Q: A methionine on a helix of the target sits where both helices of this 63-residue minibinder meet it. The target is a DUF5666 domain-containing protein from Novosphingobium sp. Rr 2-17.

Target sequence: MTTASIKQSCGFASRICLVAVALSGMSIPTSPAFAHHSTAMYNYRLTKVLSGTVRQFQWTNPHSFIQIVVTNSKGKPEEWSIECGAPTTMSMTGWTRDSLKVGDKVKISVAPLRDGSNGGTLRHVTLSNGKVLHGAADNLKSDALGRPSGIDLPTLPKK

Starting binder: PTKEEMAQMRREFIRTVGVGFKDMSKEVRDSRVEGFKKYMIKKGFTKEEAEKVLKEAVEELLQ

Structure prediction before any mutation:
């Protein structure tokens, strides 16, 4: 069995290049441009509304998370993980670590993951008493590819 | 708090939770303003200082 391994030759190539002069075709490896950002994972052109029960509210850095249990069309529980802002960003919109508690029945509006997994990024939460808690990304525009327009949603631009 | 600290809070609102303010519904605008006032009060600003900052920030965003 061959294991597929990617060999990235980097480091102090100047000495290696001198030794490998007889291998004149040695390409300098360029790191692949890794455009995988948290905002690129979500489709901001779409909205899903999840109706269910809070299993956990993680008030953490660099991102807070909501885990919600939703009953699917087959009557089975599914857990969704909803990415939110950092505690400081959430606080700027009036959230606290106690805004959601385990067992709360809520509706969560999200921009879903592009790959169809059970996850999304927060738009807003509607509590059982009808109160709405808005995330920092709620009502942000998106481009034609479902990306946020000129804004880094996990951290808003400095200045 | 100094005038620079107040100006910093105003810029923080405008550059973070106030982005896209003109395109927000009134409900969302009010939520952002009230949330940031609470944030400022937790940082040690008075209610009057928070209201001044938010009034000025909102006026700038709605010009």
């Amino acid at each position: 069995m061959t294991t597929a391994s990617i060999k990235q030759s980097c480091g102090f190539a100047s000495r290696i290049c001198l030794v490998a002069v007889a291998l004149s075709g040695m390409s300098i490896p360029t790191s692949p441009a890794f455009a995988h950002h948290s905002t690129a994972m979500y489709n901001y052109r779409l909205t899903k509304v999840l109706s269910g029960t809070v299993r956990q509210f993680q008030w953490t850095n660099p991102h807070s998370f909501i885990q919600i249990v939703v009953t699917n069309s087959k009557g089975k529980p599914e857990e969704w993980s909803i990415e939110c802002g950092a505690p400081t960003t959430m606080s700027m919109t009036g959230w606290t670590r106690d805004s959601l508690k385990v067992g709360d029945k809520v509706k969560i509006s999200v921009a879903p993951l592009r790959d169809g997994s059970n996850g999304g990024t927060l738009r807003h939460v509607t509590l059982s008493n009808g109160k709405v808690l808005h995330g920092a990304a709620d009502n942000l525009k998106s481009d034609a590819l479902g990306r946020p327009s000129g804004i880094d949603l996990p951290t808003l631009p400095k200045k | 708090p100094t005038k620079e600290e107040m100006a910093q809070m105003r810029r923080e609102f405008i550059r973070t939770v106030g982005v896209g303010f003109k395109d927000m519904s009134k409900e969302v605008r009010d939520s952002r303003v009230e949330g940031f006032k609470k944030y400022m009060i937790k940082k040690g600003f008075t209610k009057e200082e928070a209201e001044k900052v938010l009034k000025e920030a909102v006026e700038e965003l709605l010009q």

How do they fit together?

A: That methionine is target M92, and binder E12, T16, V17, F36 and Y39 gather around it. Other binder residues reach toward target H134 and the loop that follows it. All structures and binding effects here are predicted by computation, not measured in a laboratory. Each mutant is built on and compared with the best design so far, called the working design.

Q: Binder V17, in the first helix, rests against target M92 and T93. What does V17W do?

A: It is predicted to be harmful, and no reliable bound arrangement emerges. Tryptophan is probably too bulky for the space that valine occupies.

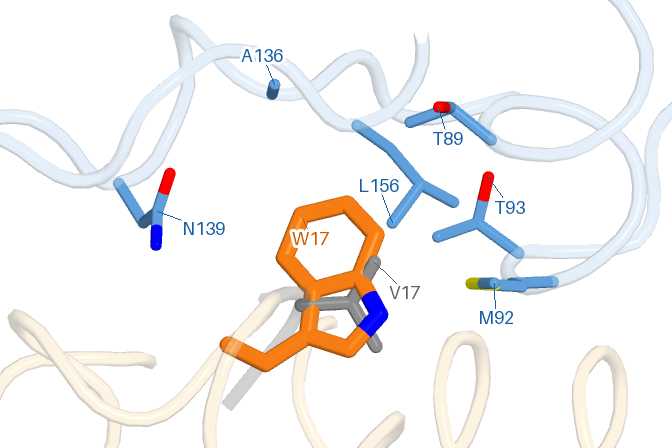
V17W near target M92 and T93, with the old side chain gray, the new one orange and target residues blue. The close-ups each come from a single predicted structure, whose polar contacts are dashed; only those that persist from model to model count as bonds in the text.

Q: In the second helix, binder R32 lies against target A136 and hydrogen-bonds to the backbone of G135, A136 and D138. What about R32M?

A: The prediction is that it is harmful, leaving the binder's placement uncertain. Methionine is long but cannot donate hydrogen bonds from its side chain, which likely matters beside this loop.

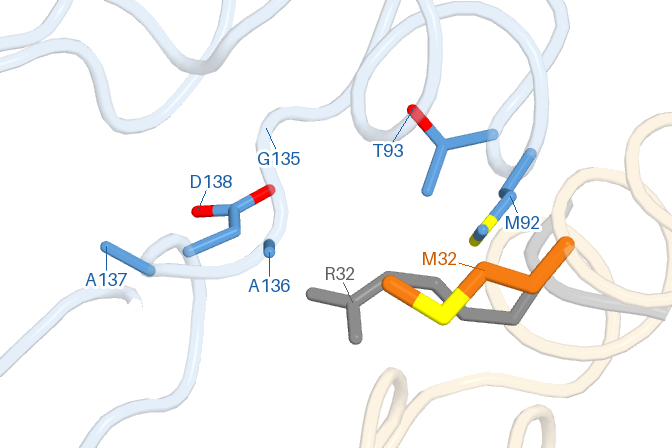
R32M beside target G135, A136 and D138.

Q: R32V/Y39S replaces that arginine together with binder Y39, which touches target S91 and M92. How does it fare?

A: Together the changes are predicted to be harmful, with no dependable complex. Both shorten side chains that reach the target, so either could be responsible.

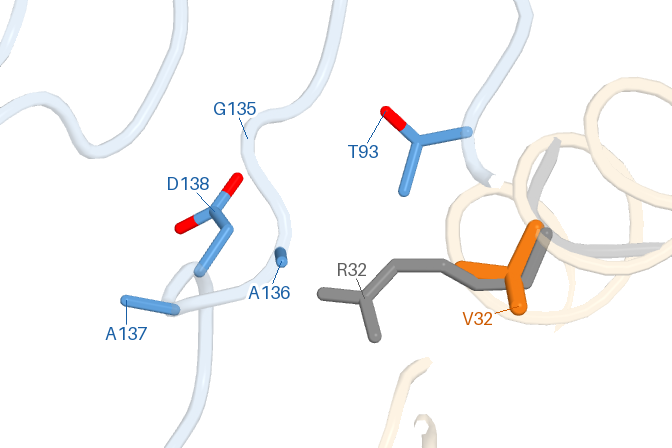
R32V, overlaid on the earlier design's pose, near target G135, A136 and D138.

Q: Binder D23, in the loop between the helices, forms a salt bridge with target K141. What happens with D23E?

A: This one is predicted to be harmless, performing about the same, and is not kept. E23 makes no lasting target contact, which suggests the salt bridge contributes little here.

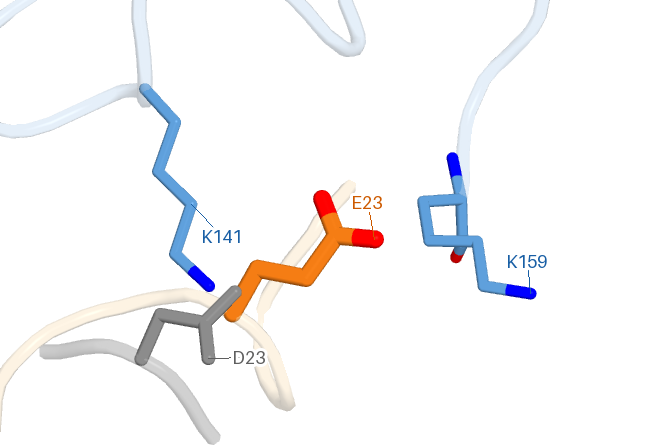
D23E with target K141 and K159.

Q: And R32E, at the arginine that bonds to the target loop's backbone?

A: It is expected to be harmful. The binder has no clear placement, plausibly because a negative hydrogen-bond acceptor now faces backbone oxygens that need a donor.

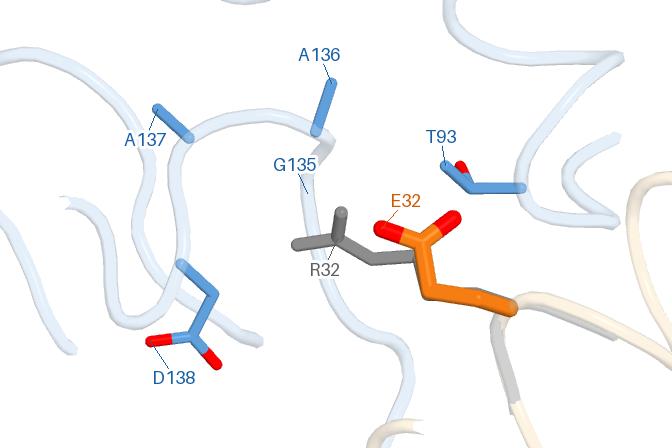
R32E, overlaid on the earlier design's pose, facing target G135, A136 and D138.

Q: Binder E27, in the second helix, only grazes target V132 and H134. What does E27A do?

A: Alanine there is predicted to be harmful, and the complex becomes uncertain. Such faint starting contacts do not explain the loss.

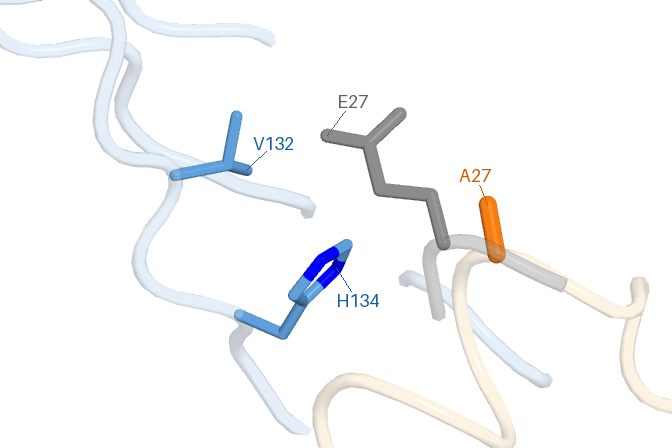
E27A next to target V132 and H134.

Q: One turn along, binder S31 just brushes target T93 and H134. What about S31N?

A: It is predicted to be very helpful, and this mutant becomes the working design. N31 hydrogen-bonds to the backbone of target T93 and settles against H134. Asparagine's longer polar side chain seems to span a gap that serine cannot.

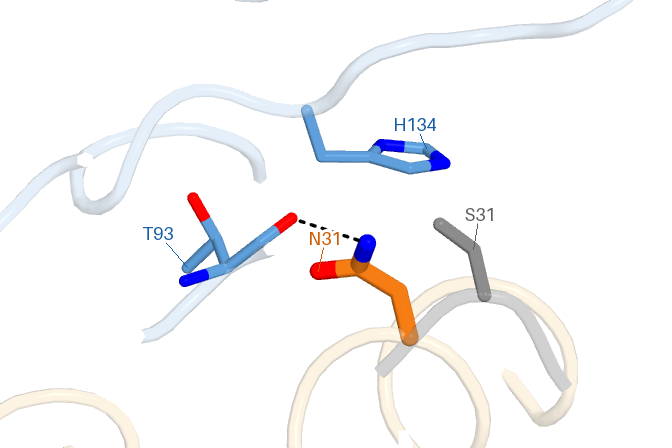
S31N with target T93 and H134.

Q: In this working design, binder E27 leans on target H134 and hydrogen-bonds to it. How does E27G fare?

A: Glycine is predicted to be very harmful, giving no trustworthy bound structure. It removes the bonding side chain and may also loosen the helix.

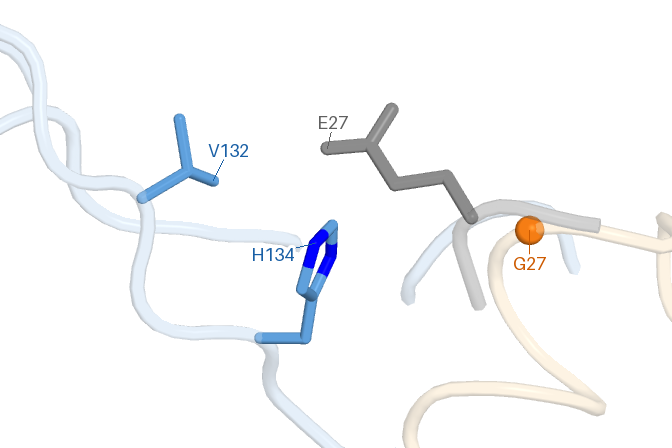
E27G near target V132 and H134.

Q: N31H replaces the binder asparagine that meets target T93 and H134. What follows?

A: The change is expected to be strongly harmful. No convincing fit is found, perhaps because the larger, rigid ring cannot place a hydrogen-bond donor where the amide does.

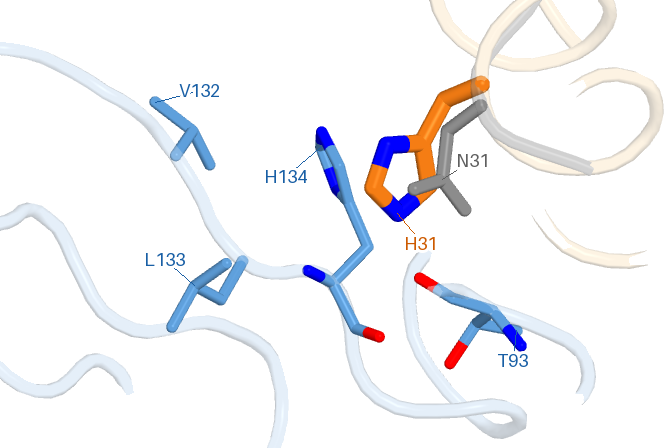
N31H, overlaid on the earlier design's pose, near target T93 and H134.

Q: Binder T16, in the first helix, now only skims target M92. What does T16H do?

A: It is predicted to be harmful. H16 does rest on target M92, and binder Y39 gains contact with target S91. However, binder E27 loses its bond and packing with target H134, and binder N31 loses its bond to target T93. Accommodating the ring may shift the binder away from those polar partners.

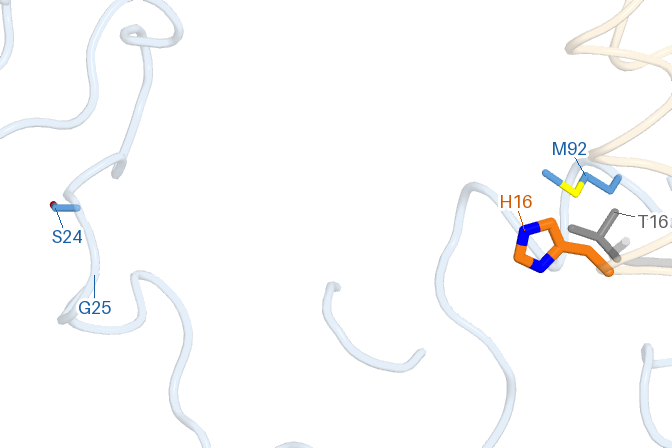
T16H beside target M92.

Q: What about E27Q, at the binder glutamate bonded to target H134?

A: The prediction is that it is very harmful, with no settled complex. Glutamine has nearly the same shape but is neutral, so the negative charge probably matters.

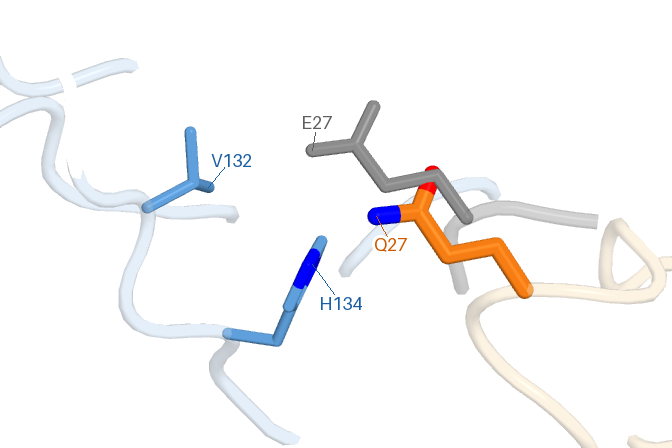
E27Q with target V132 and H134.

Q: T16I returns to the binder threonine that skims target M92. How does it do?

A: Isoleucine is predicted to be helpful and joins N31 in the working design. I16 nestles against target M92, and binder Y39 gains contact with target S91. An aliphatic side chain likely suits the nonpolar methionine, and here the hydrogen bonds elsewhere survive.

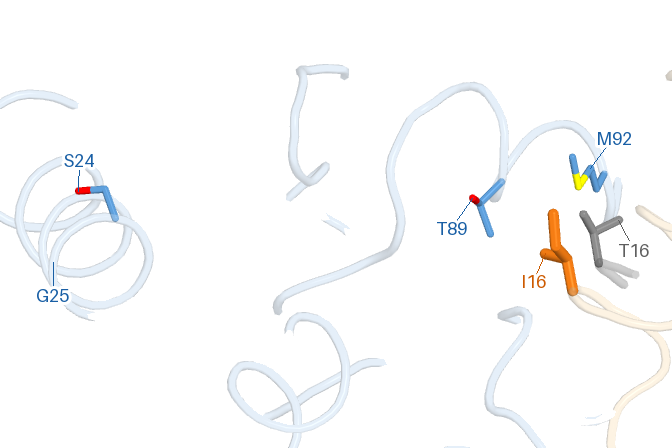
T16I near target T89 and M92.

Q: Its neighbor, binder R15, has no consistent target contact. What does R15V do?

A: It is predicted to be very harmful, and the binder cannot be placed reliably. The contacts offer no explanation, though valine's poor helix-forming tendency or the lost charge might contribute.

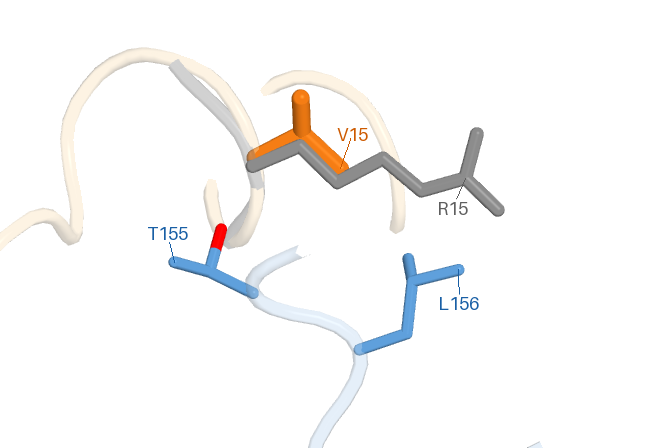
R15V, overlaid on the earlier design's pose, with target T155 and L156.

Q: Binder I16 touches target M92, while binder Y39 lies across target T88, S91 and M92. What about I16K/Y39W?

A: The pair is predicted to be helpful, and both changes enter the working design. K16 and W39 keep the same partners. Elsewhere, binder S25 gains hydrogen bonds to target N139, including through backbone, and binder V28 comes against N139 too. Lysine's carbon chain and the broader ring may seat the binder differently around target M92, but this mutant cannot separate their effects.

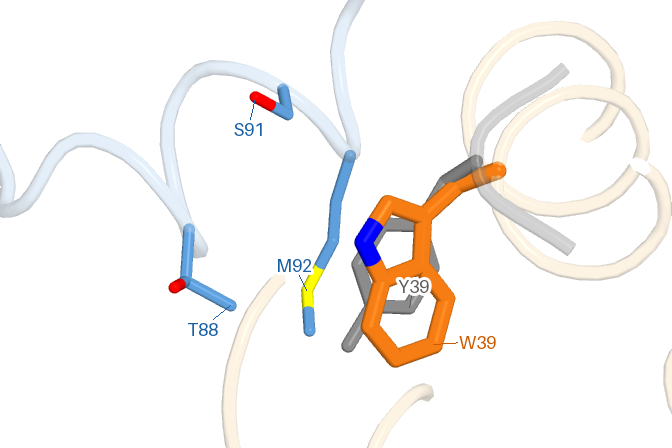
Y39W against target T88, S91 and M92.

Q: E27Y/R32K alters the binder glutamate bonded to target H134 and the arginine that now touches target T93 and A136 and bonds to the G135 and A136 backbone. What is the result?

A: This combination is expected to be very harmful and yields no credible complex. It probably disturbs both polar attachments, though the blame cannot be divided.

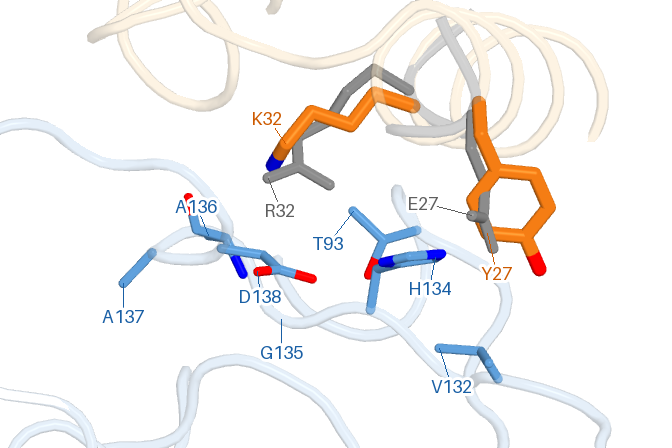
E27Y/R32K, overlaid on the earlier design's pose, near target T93, H134, G135 and A136.

Q: K16I puts isoleucine back where the binder lysine meets target M92, keeping binder W39. How does that fare?

A: It is predicted to be very harmful, leaving no well-defined fit. So W39 alone does not account for the earlier gain, and it appears to depend on K16. Perhaps flexible lysine accommodates the larger ring around target M92 where branched isoleucine cannot.

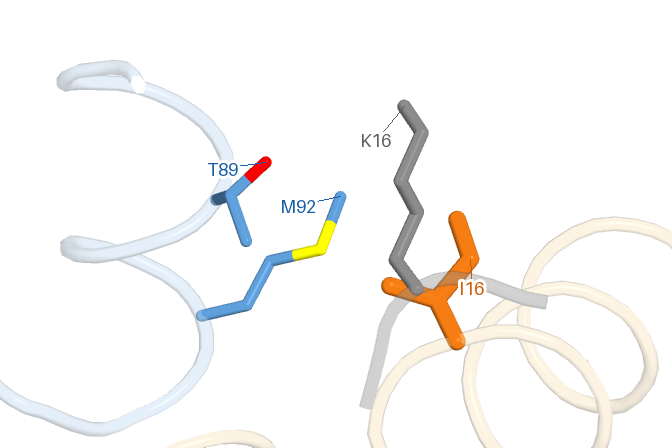
K16I beside target T89 and M92.

Q: What about R32K by itself, at the arginine bonded to target G135 and A136?

A: Lysine is predicted to be strongly harmful, with the binder's position unresolved. Positive charge seems insufficient: arginine's flat, branched tip can bond to neighboring backbone oxygens in a way that lysine's amine may not match.

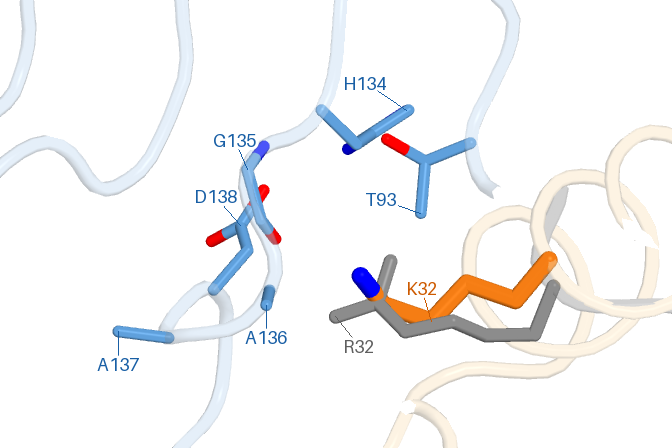
R32K, overlaid on the earlier design's pose, near target T93, G135 and A136.

Q: Binder D23 now simply rests against target K141. What does D23E do in this setting?

A: This time it is predicted to be harmful. E23 still touches target K141, but binder R32 loses its packing against target A136. The extra length, tolerated in the starting design, may nudge this interface out of alignment.

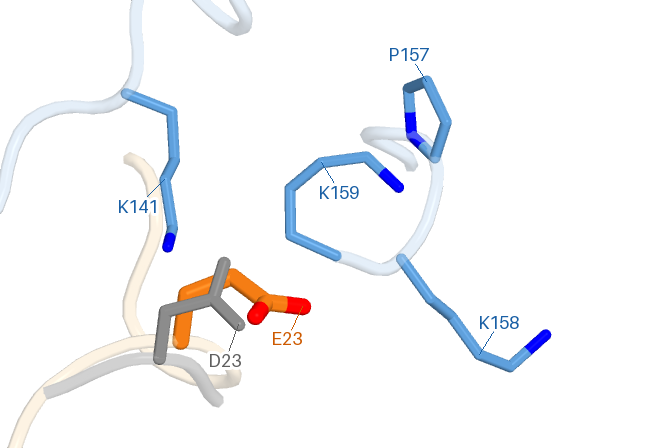
D23E with target K141, P157, K158 and K159.

Q: Binder V19, in the loop, touches target G150 and I151, and binder N31 meets target T93 and H134. What about V19I/N31Y?

A: The prediction is that these changes are very harmful, and no reliable docking emerges. Tyrosine may be too large for the asparagine's place, as histidine seems to be, but the effect of V19I is not isolated.

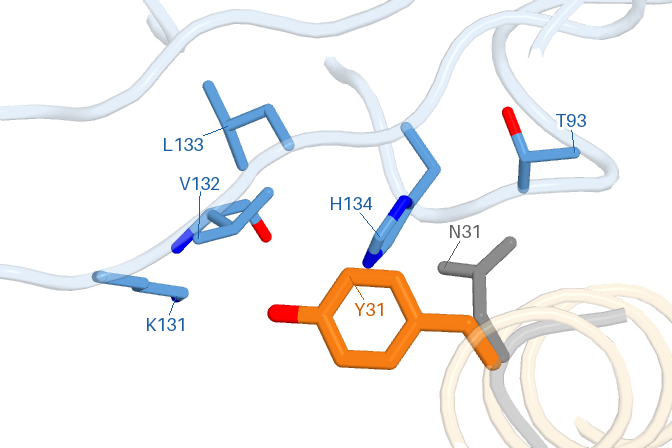
N31Y, overlaid on the earlier design's pose, near target T93 and H134.

Q: Which design comes out best overall?

A: The one carrying T16K/S31N/Y39W. It is predicted to be far better than the starting binder, and its interface is modelled with confidence.

Final binder: PTKEEMAQMRREFIRKVGVGFKDMSKEVRDNRVEGFKKWMIKKGFTKEEAEKVLKEAVEELLQ

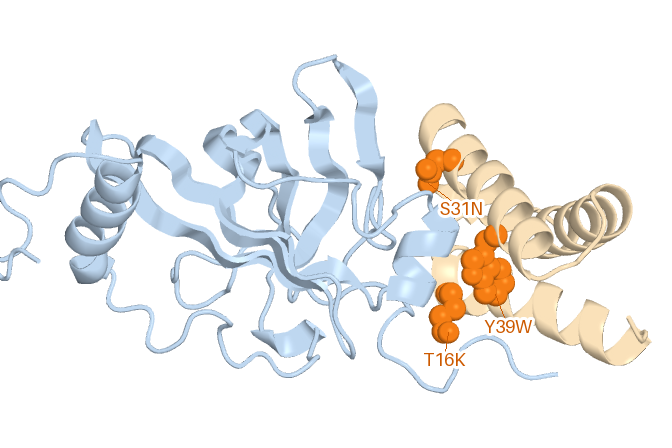
The whole final complex, with the target pale blue, the binder pale orange and the side chains that differ from the start as orange spheres.

Q: What does this target want from a binder?

A: The predictions favor nonpolar packing around target M92 beside precisely placed polar groups. For the packing, they favor a compact V17, an aromatic F36 that also bonds backbone to backbone with target M92, and K16 paired with W39. Isoleucine suits binder position 16 alongside Y39, so those positions are best chosen together.

On the polar side, they favor a negative E27 for target H134, a small amide at N31 for the target T93 backbone, and R32 for the backbone of target G135 and A136. Binder M24, S25 and V28 meet target N139, and binder V19 meets target G150 and I151, though none is tested alone.

The predictions argue against replacing binder E27 or R32, even with a close relative, and against rings at binder positions 16, 17 or 31. They also disfavor valine at 15, I16 combined with W39 and, in the final design, lengthening D23 to glutamate.